An aspartate on one helix of the target, a DUF4242 domain-containing protein from Actinomadura, sits beside a loop carrying phenylalanine and proline. Acidic and greasy surfaces lie side by side here, and our binder, a nanobody, reaches across both.

The target sequence: MPRYLVQRNFADGLFIPVDADGAKACLDVVEENAKHGVTWVHSYVSPDKSVSYCIYDGPSPAAIREAAQAANLPADQITEVSVLDPYFYH

The starting nanobody: QVQLVESGGGLVQAGDSLRLSCAASGRTTGMIEMGWFRQAPGKERERVASIFTYTGRTDYADSVKGRFTISRDNAKRTLYLQMNTLKPEDTAVYYCAARFLNGKEYWGQGTQVTVSS

All the structures and outcomes here are predictions from models, and none has been checked at the bench. Residues are numbered sequentially along each chain, without an antibody numbering scheme.

That aspartate is the target's D21, and the nanobody's CDR2 loop gathers around it with F52, Y54, T55 and R57. CDR1 places R27 and T29 near the target's N72, and I32 against its F15 and P17. CDR3 runs along the target's loop from F10 to F15. Each mutant is made from, and compared with, the current lead, the best design so far.

The first mutant combines Y54→Q in CDR2 with L101→R in CDR3, and predicted affinity falls sharply. Y54 had rested along the target helix and hydrogen-bonded to its D28, while L101 touched target A25 and paired backbones with F15. The mutant cannot be placed reliably on the target, so its contacts are unknown and neither replacement can be singled out. The starting design stays.

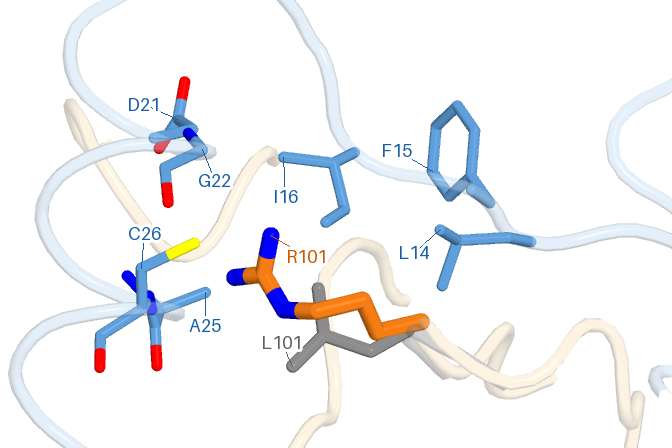
L101→R, laid onto the earlier design's pose near target L14, F15, I16 and A25, with the old side chain gray, the new one orange and target residues blue. The close-ups each come from a single predicted structure, whose polar contacts are dashed; only those that persist from model to model count as bonds in the text.

N102→F, in CDR3, is expected to reduce affinity. The asparagine touched target F10 and hydrogen-bonded to the backbone of N72. Phenylalanine gives up that bond for hydrophobic contact with target F10, L14, I16 and L73, while the binder's Y54 loses its bond to D28. The ring may be nudging the rest of the interface out of place.

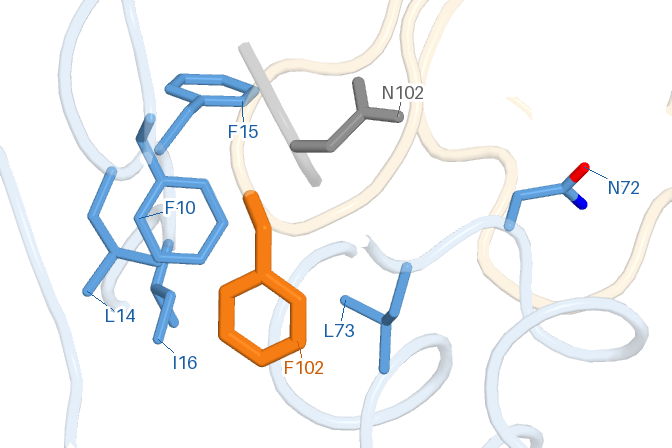
N102→F among target F10, L14, I16 and L73.

Pairing F52→R in CDR2 with N102→Y also scores below the current lead. Where F52 simply leaned on target D21, arginine forms salt bridges with D19 and D21, though the binder's R57 loses its own bridge to D19. Tyrosine meets target F10, N72 and L73 without the asparagine's hydrogen bond. The ring is a plausible suspect, but the two effects are entangled.

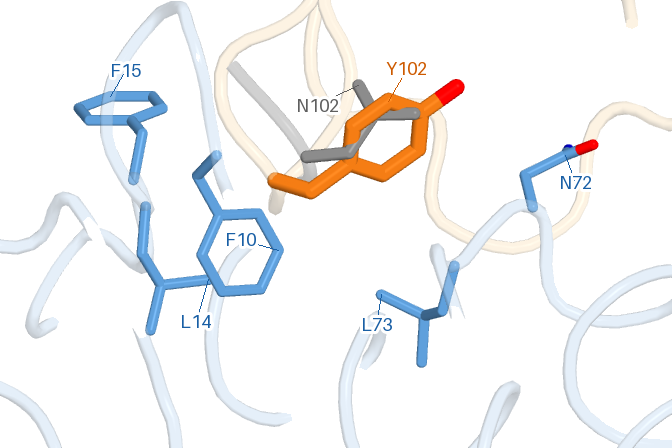
N102→Y beside target F10, N72 and L73.

With T29→R in CDR1 and F52→R, predicted affinity rises. T29 touched target D28, V29 and A71. R29 keeps the backbone hydrogen bond to N72, adds one to the backbone of A70 and forms salt bridges with D28 and E32, despite the like charge of target K35 nearby. R52 bridges to target D19 and D21 and lies against P17. Both arginines face acidic patches, which likely explains the gain, though the credit cannot be divided. This mutant becomes the current lead.

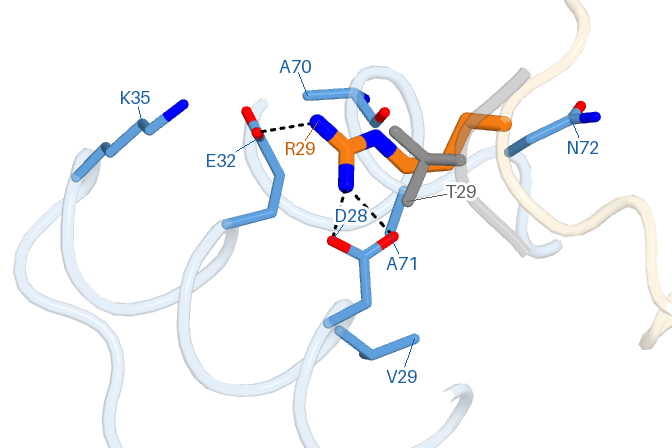
T29→R with target D28, E32, K35, A70 and N72.

R52→Y is predicted to destabilize the complex. Tyrosine still touches target D21 but loses the salt bridges and the contact with P17. The binder's R57 picks up a bridge to D21, apparently too little to compensate, so R52 stays.

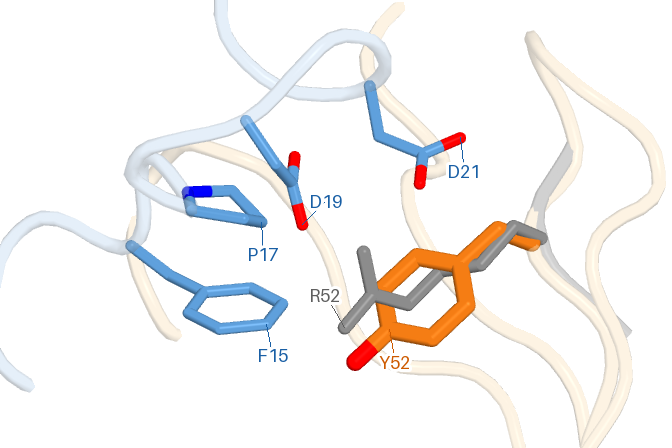
R52→Y near target P17, D19 and D21.

In CDR3, R99→K leaves predicted affinity essentially unchanged. Either side chain rests against target F15, suggesting that a long aliphatic stem matters more here than the charged group at its tip. The current lead keeps its arginine.

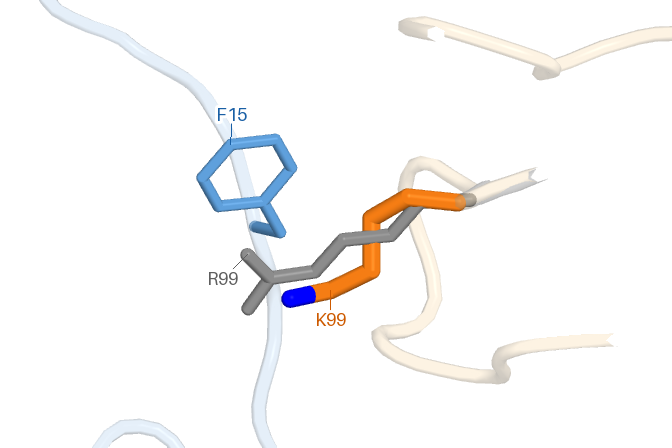
R99→K against target F15.

N102→T is expected to enhance affinity. In the current lead, asparagine's only steady contact is target F10, and threonine keeps it. Elsewhere, the binder's R27 gains a hydrogen bond to N72 and its I32 reaches D21. The local contacts do not explain the gain, but a compact, branched side chain may help the loops settle. T102 is carried forward.

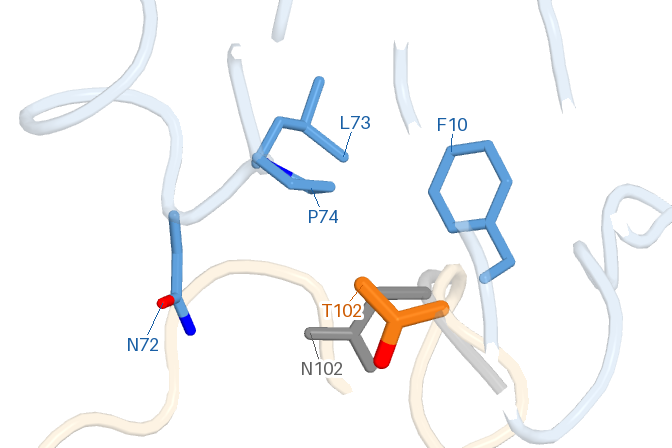
N102→T near target F10, N72, L73 and P74.

On this new background, R52→Y again gives weaker predicted binding. The salt bridges from position 52 to target D19 and D21 vanish, and the binder's I32 and Y54 stop resting against D21. A neutral ring seems a poor match for paired carboxylates.

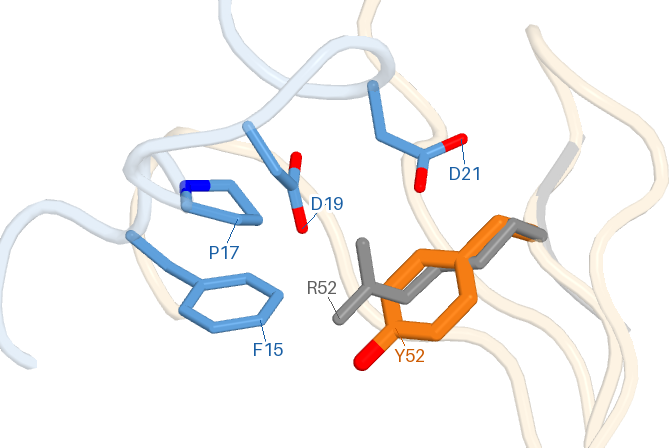
R52→Y with target F15, P17, D19 and D21.

T102→W scores below the current lead. Tryptophan adds target N72 to the existing F10 contact, and the binder's neighboring G103 gains a backbone hydrogen bond with target G13. These additions do not account for the decline, although every aromatic tried at 102 has now appeared in a losing mutant.

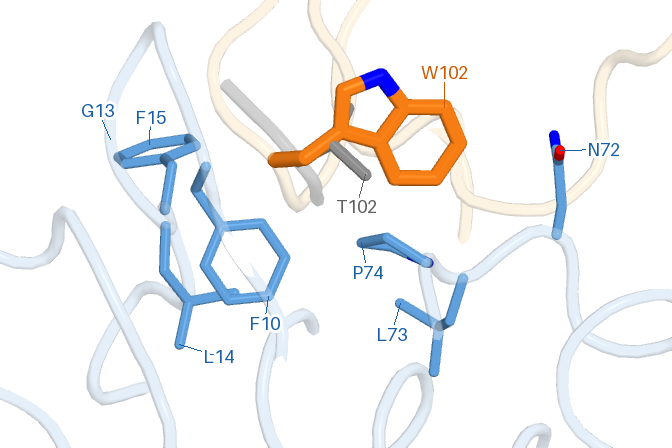
T102→W among target F10, G13, N72 and L73.

One position along in CDR3, G103→Q is predicted to destabilize the complex severely. Glycine only grazed target D12, G13 and F15, whereas glutamine presses against D12 and F15. Farther off, the binder's R27 lets go of N72 and its R52 leaves P17. A side chain here may shift how the whole nanobody sits.

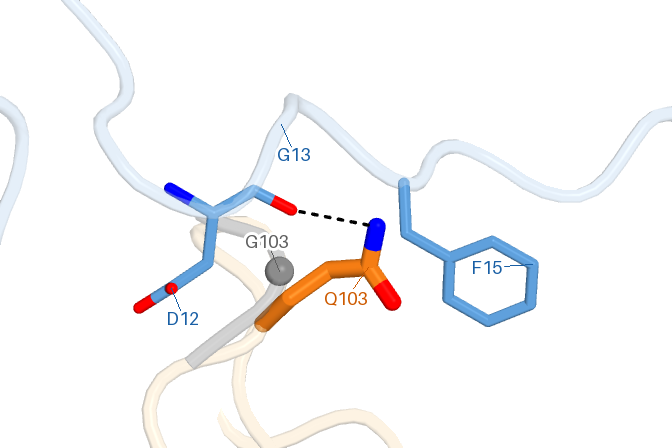
G103→Q next to target D12, G13 and F15.

R52→K together with T102→S lowers predicted affinity. Lysine keeps the positive charge and touches target D21, yet makes neither of arginine's salt bridges, perhaps for want of its broad guanidinium group. Serine still meets target F10, but the binder's R27 loses its hydrogen bond to N72. Either replacement could be responsible, and neither is kept.

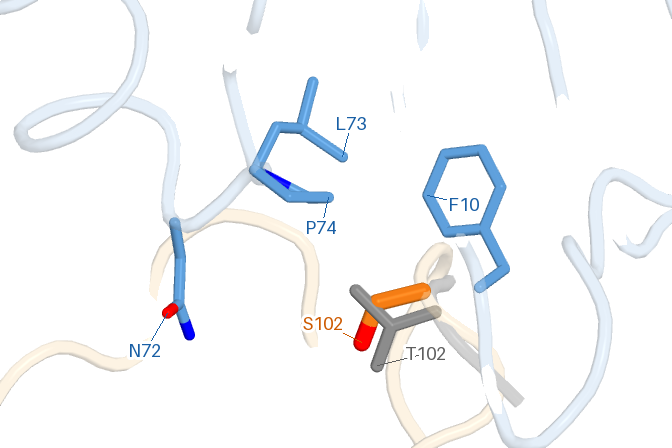
T102→S near target F10, N72 and L73.

Y54→H, in CDR2, scores about level with the current lead. Histidine stays against target D21 and K24 and has a backbone hydrogen bond to D21, but lacks tyrosine's contact with A25 and its bond to D28. The binder's R29 also loses its bridge to D28. A smaller ring seems adequate along this helix, but with nothing gained, Y54 remains.

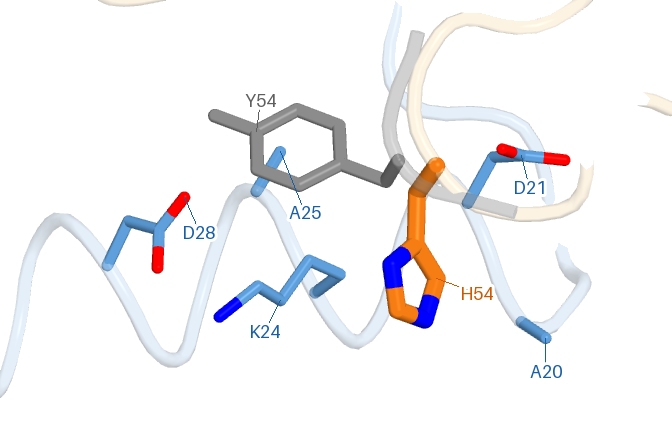
Y54→H along target D21, K24, A25 and D28.

With G103→T, predicted binding is much weaker. Threonine hydrogen-bonds to the backbones of target D12 and G13, which glycine only brushed. As with glutamine, however, the binder's R27 loses its bond to N72 and R52 loses P17. Two different side chains failing alike suggests that the loop needs glycine's small size or backbone freedom.

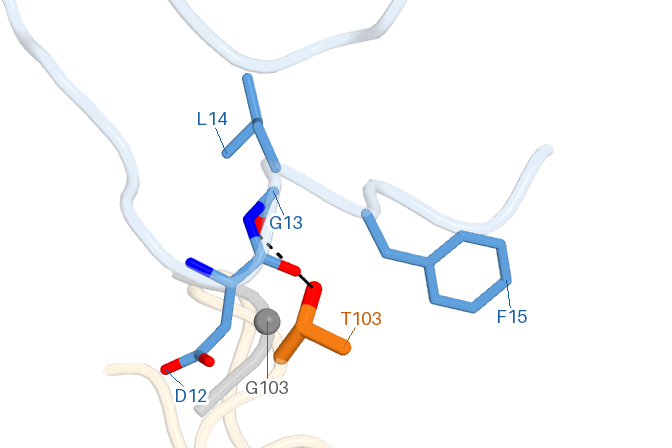
G103→T beside target D12, G13 and F15.

The combination of R52→Y and R99→V is expected to reduce affinity. Valine preserves the contact with target F15, while tyrosine once more forfeits the bridges to D19 and D21. Since R52→Y is unfavorable alone, this mutant says little about valine.

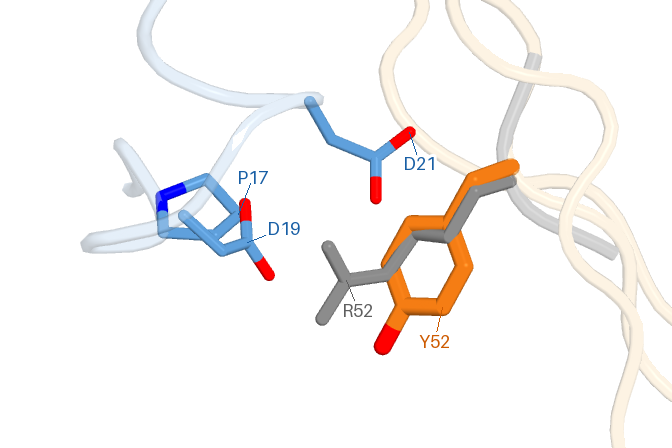
R52→Y facing target P17, D19 and D21.

R27→L, in CDR1, makes no appreciable difference to predicted affinity. Arginine hydrogen-bonded to target N72 and the backbone of Q69, and leucine merely rests against N72. Those bonds may be worth little on their own, perhaps because water competes for them. R27 is retained.

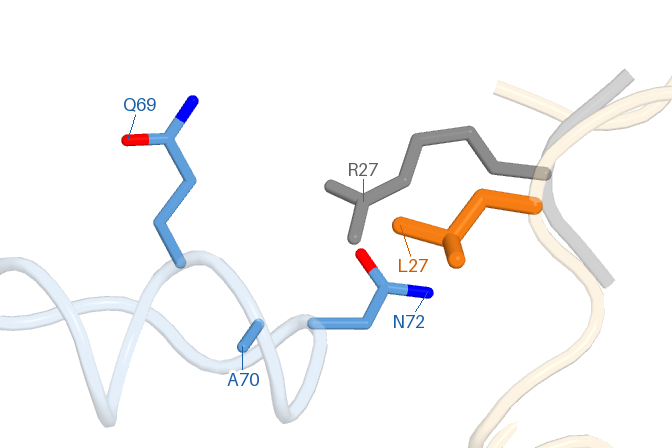
R27→L near target Q69, A70 and N72.

G30→L, also in CDR1, is predicted to stabilize the complex. Glycine made no lasting contact, whereas leucine settles against target A25, D28, V29 and L73. The binder's L101 also gains contact with L14 and I16. Leucine probably fills a mostly hydrophobic hollow that had been vacant, and this mutant takes over as the current lead.

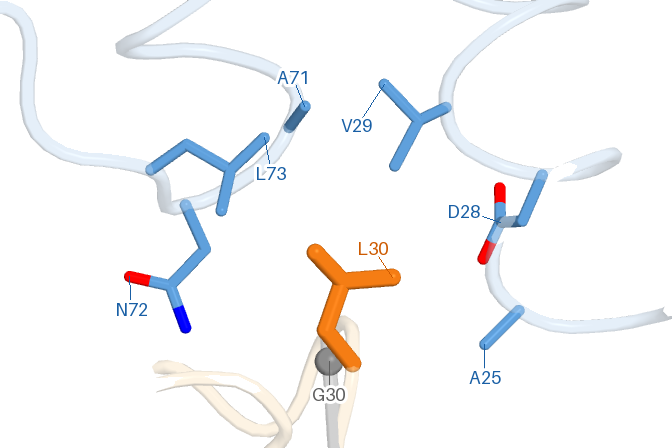
G30→L among target A25, D28, V29 and L73.

Enlarging that residue with L30→W makes predicted affinity fall. Tryptophan leaves target A25 and L73 and spreads toward E32, A71 and N72, hydrogen-bonding to the backbone of A70. The binder's R29 loses that very bond, along with its close contact with E32 and A71. The ring appears too large for the hollow and intrudes on its neighbor, so L30 stays.

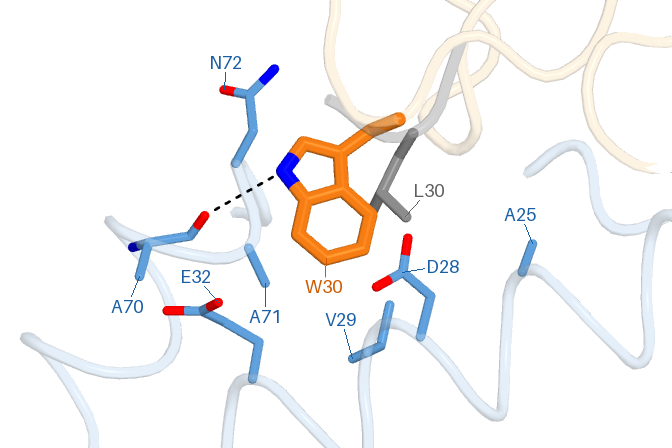
L30→W with target V29, E32, A70, A71 and N72.

A mutant carrying R27→S and R52→Y scores below the current lead. Serine scarcely reaches target N72 and makes none of R27's hydrogen bonds, while tyrosine gives up the bridges to D19 and D21. The familiar cost of R52→Y could be enough, leaving serine's effect uncertain.

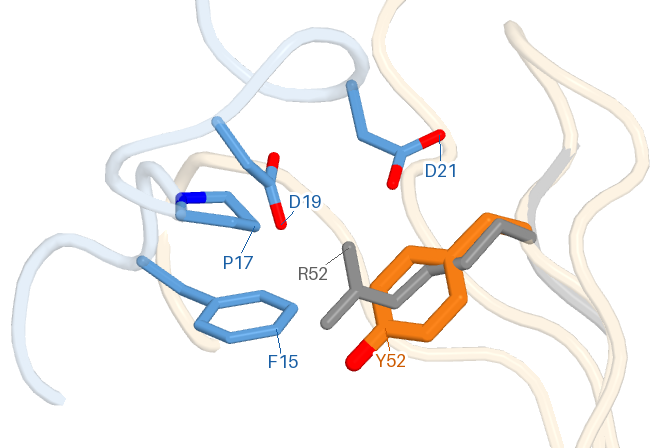
R52→Y alongside target F15, P17, D19 and D21.

For R29→L with R52→Y, predicted binding is weaker. Leucine touches target D28 and A71 but loses the salt bridges to D28 and E32 and the hydrogen bonds to A70 and N72. Tyrosine contacts target P17 and D21 without bridging. Both acidic patches lose an arginine partner, though the share due to R29→L is not isolated.

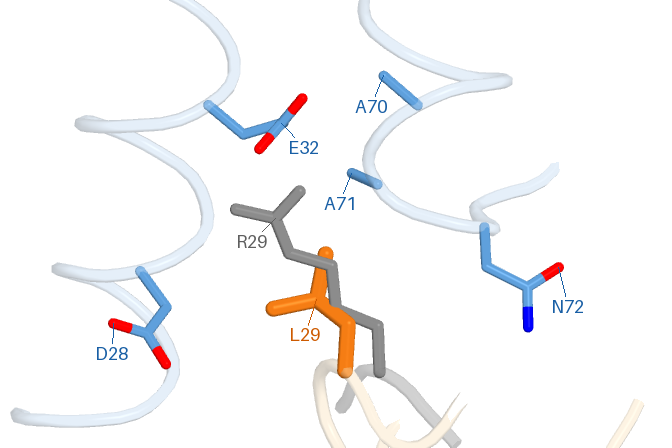
R29→L near target D28, E32, A71 and N72.

The best design overall carries T29→R, G30→L, F52→R and N102→T. It scores far above the starting nanobody, and its interface is modelled with confidence.

Its sequence: QVQLVESGGGLVQAGDSLRLSCAASGRTRLMIEMGWFRQAPGKERERVASIRTYTGRTDYADSVKGRFTISRDNAKRTLYLQMNTLKPEDTAVYYCAARFLTGKEYWGQGTQVTVSS

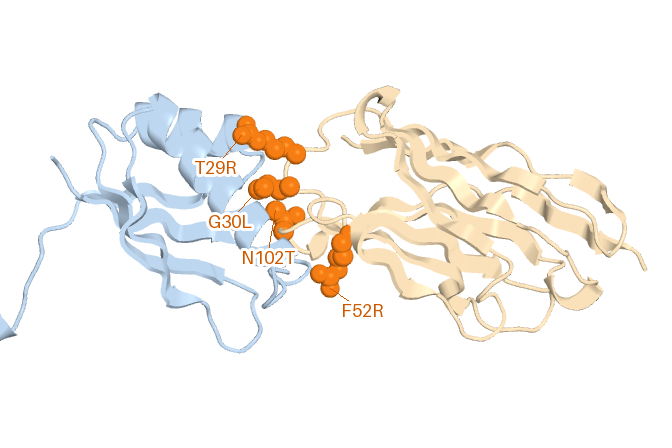
The whole final complex, with the target pale blue, the binder pale orange and side chains that differ from the start as orange spheres.

For this target, the predictions favor arginines at the acidic patches with a snug hydrophobic residue between them. The clearest case is binder R52 facing target D19 and D21, where tyrosine consistently does worse. R29 facing target D28 and E32 fits the same pattern, although it was never changed alone. Binder position 30 suits leucine, large enough to reach target A25, V29 and L73 without crowding R29 as tryptophan seems to.

In CDR3, the models prefer a compact threonine at 102 against target F10 and glycine at 103. Binder T55 on target D21, I32 on F15 and P17, and L101 paired with the backbone of F15 persist from the start, though their individual worth is untested. There is some latitude in the binder at 27 (arginine or leucine), 54 (tyrosine or histidine) and 99 (arginine or lysine). The predictions argue against aromatics at 102, side chains at 103 and the combination of Y54→Q with L101→R, and they warn that extra contacts at one position can come at the expense of the rest of the interface.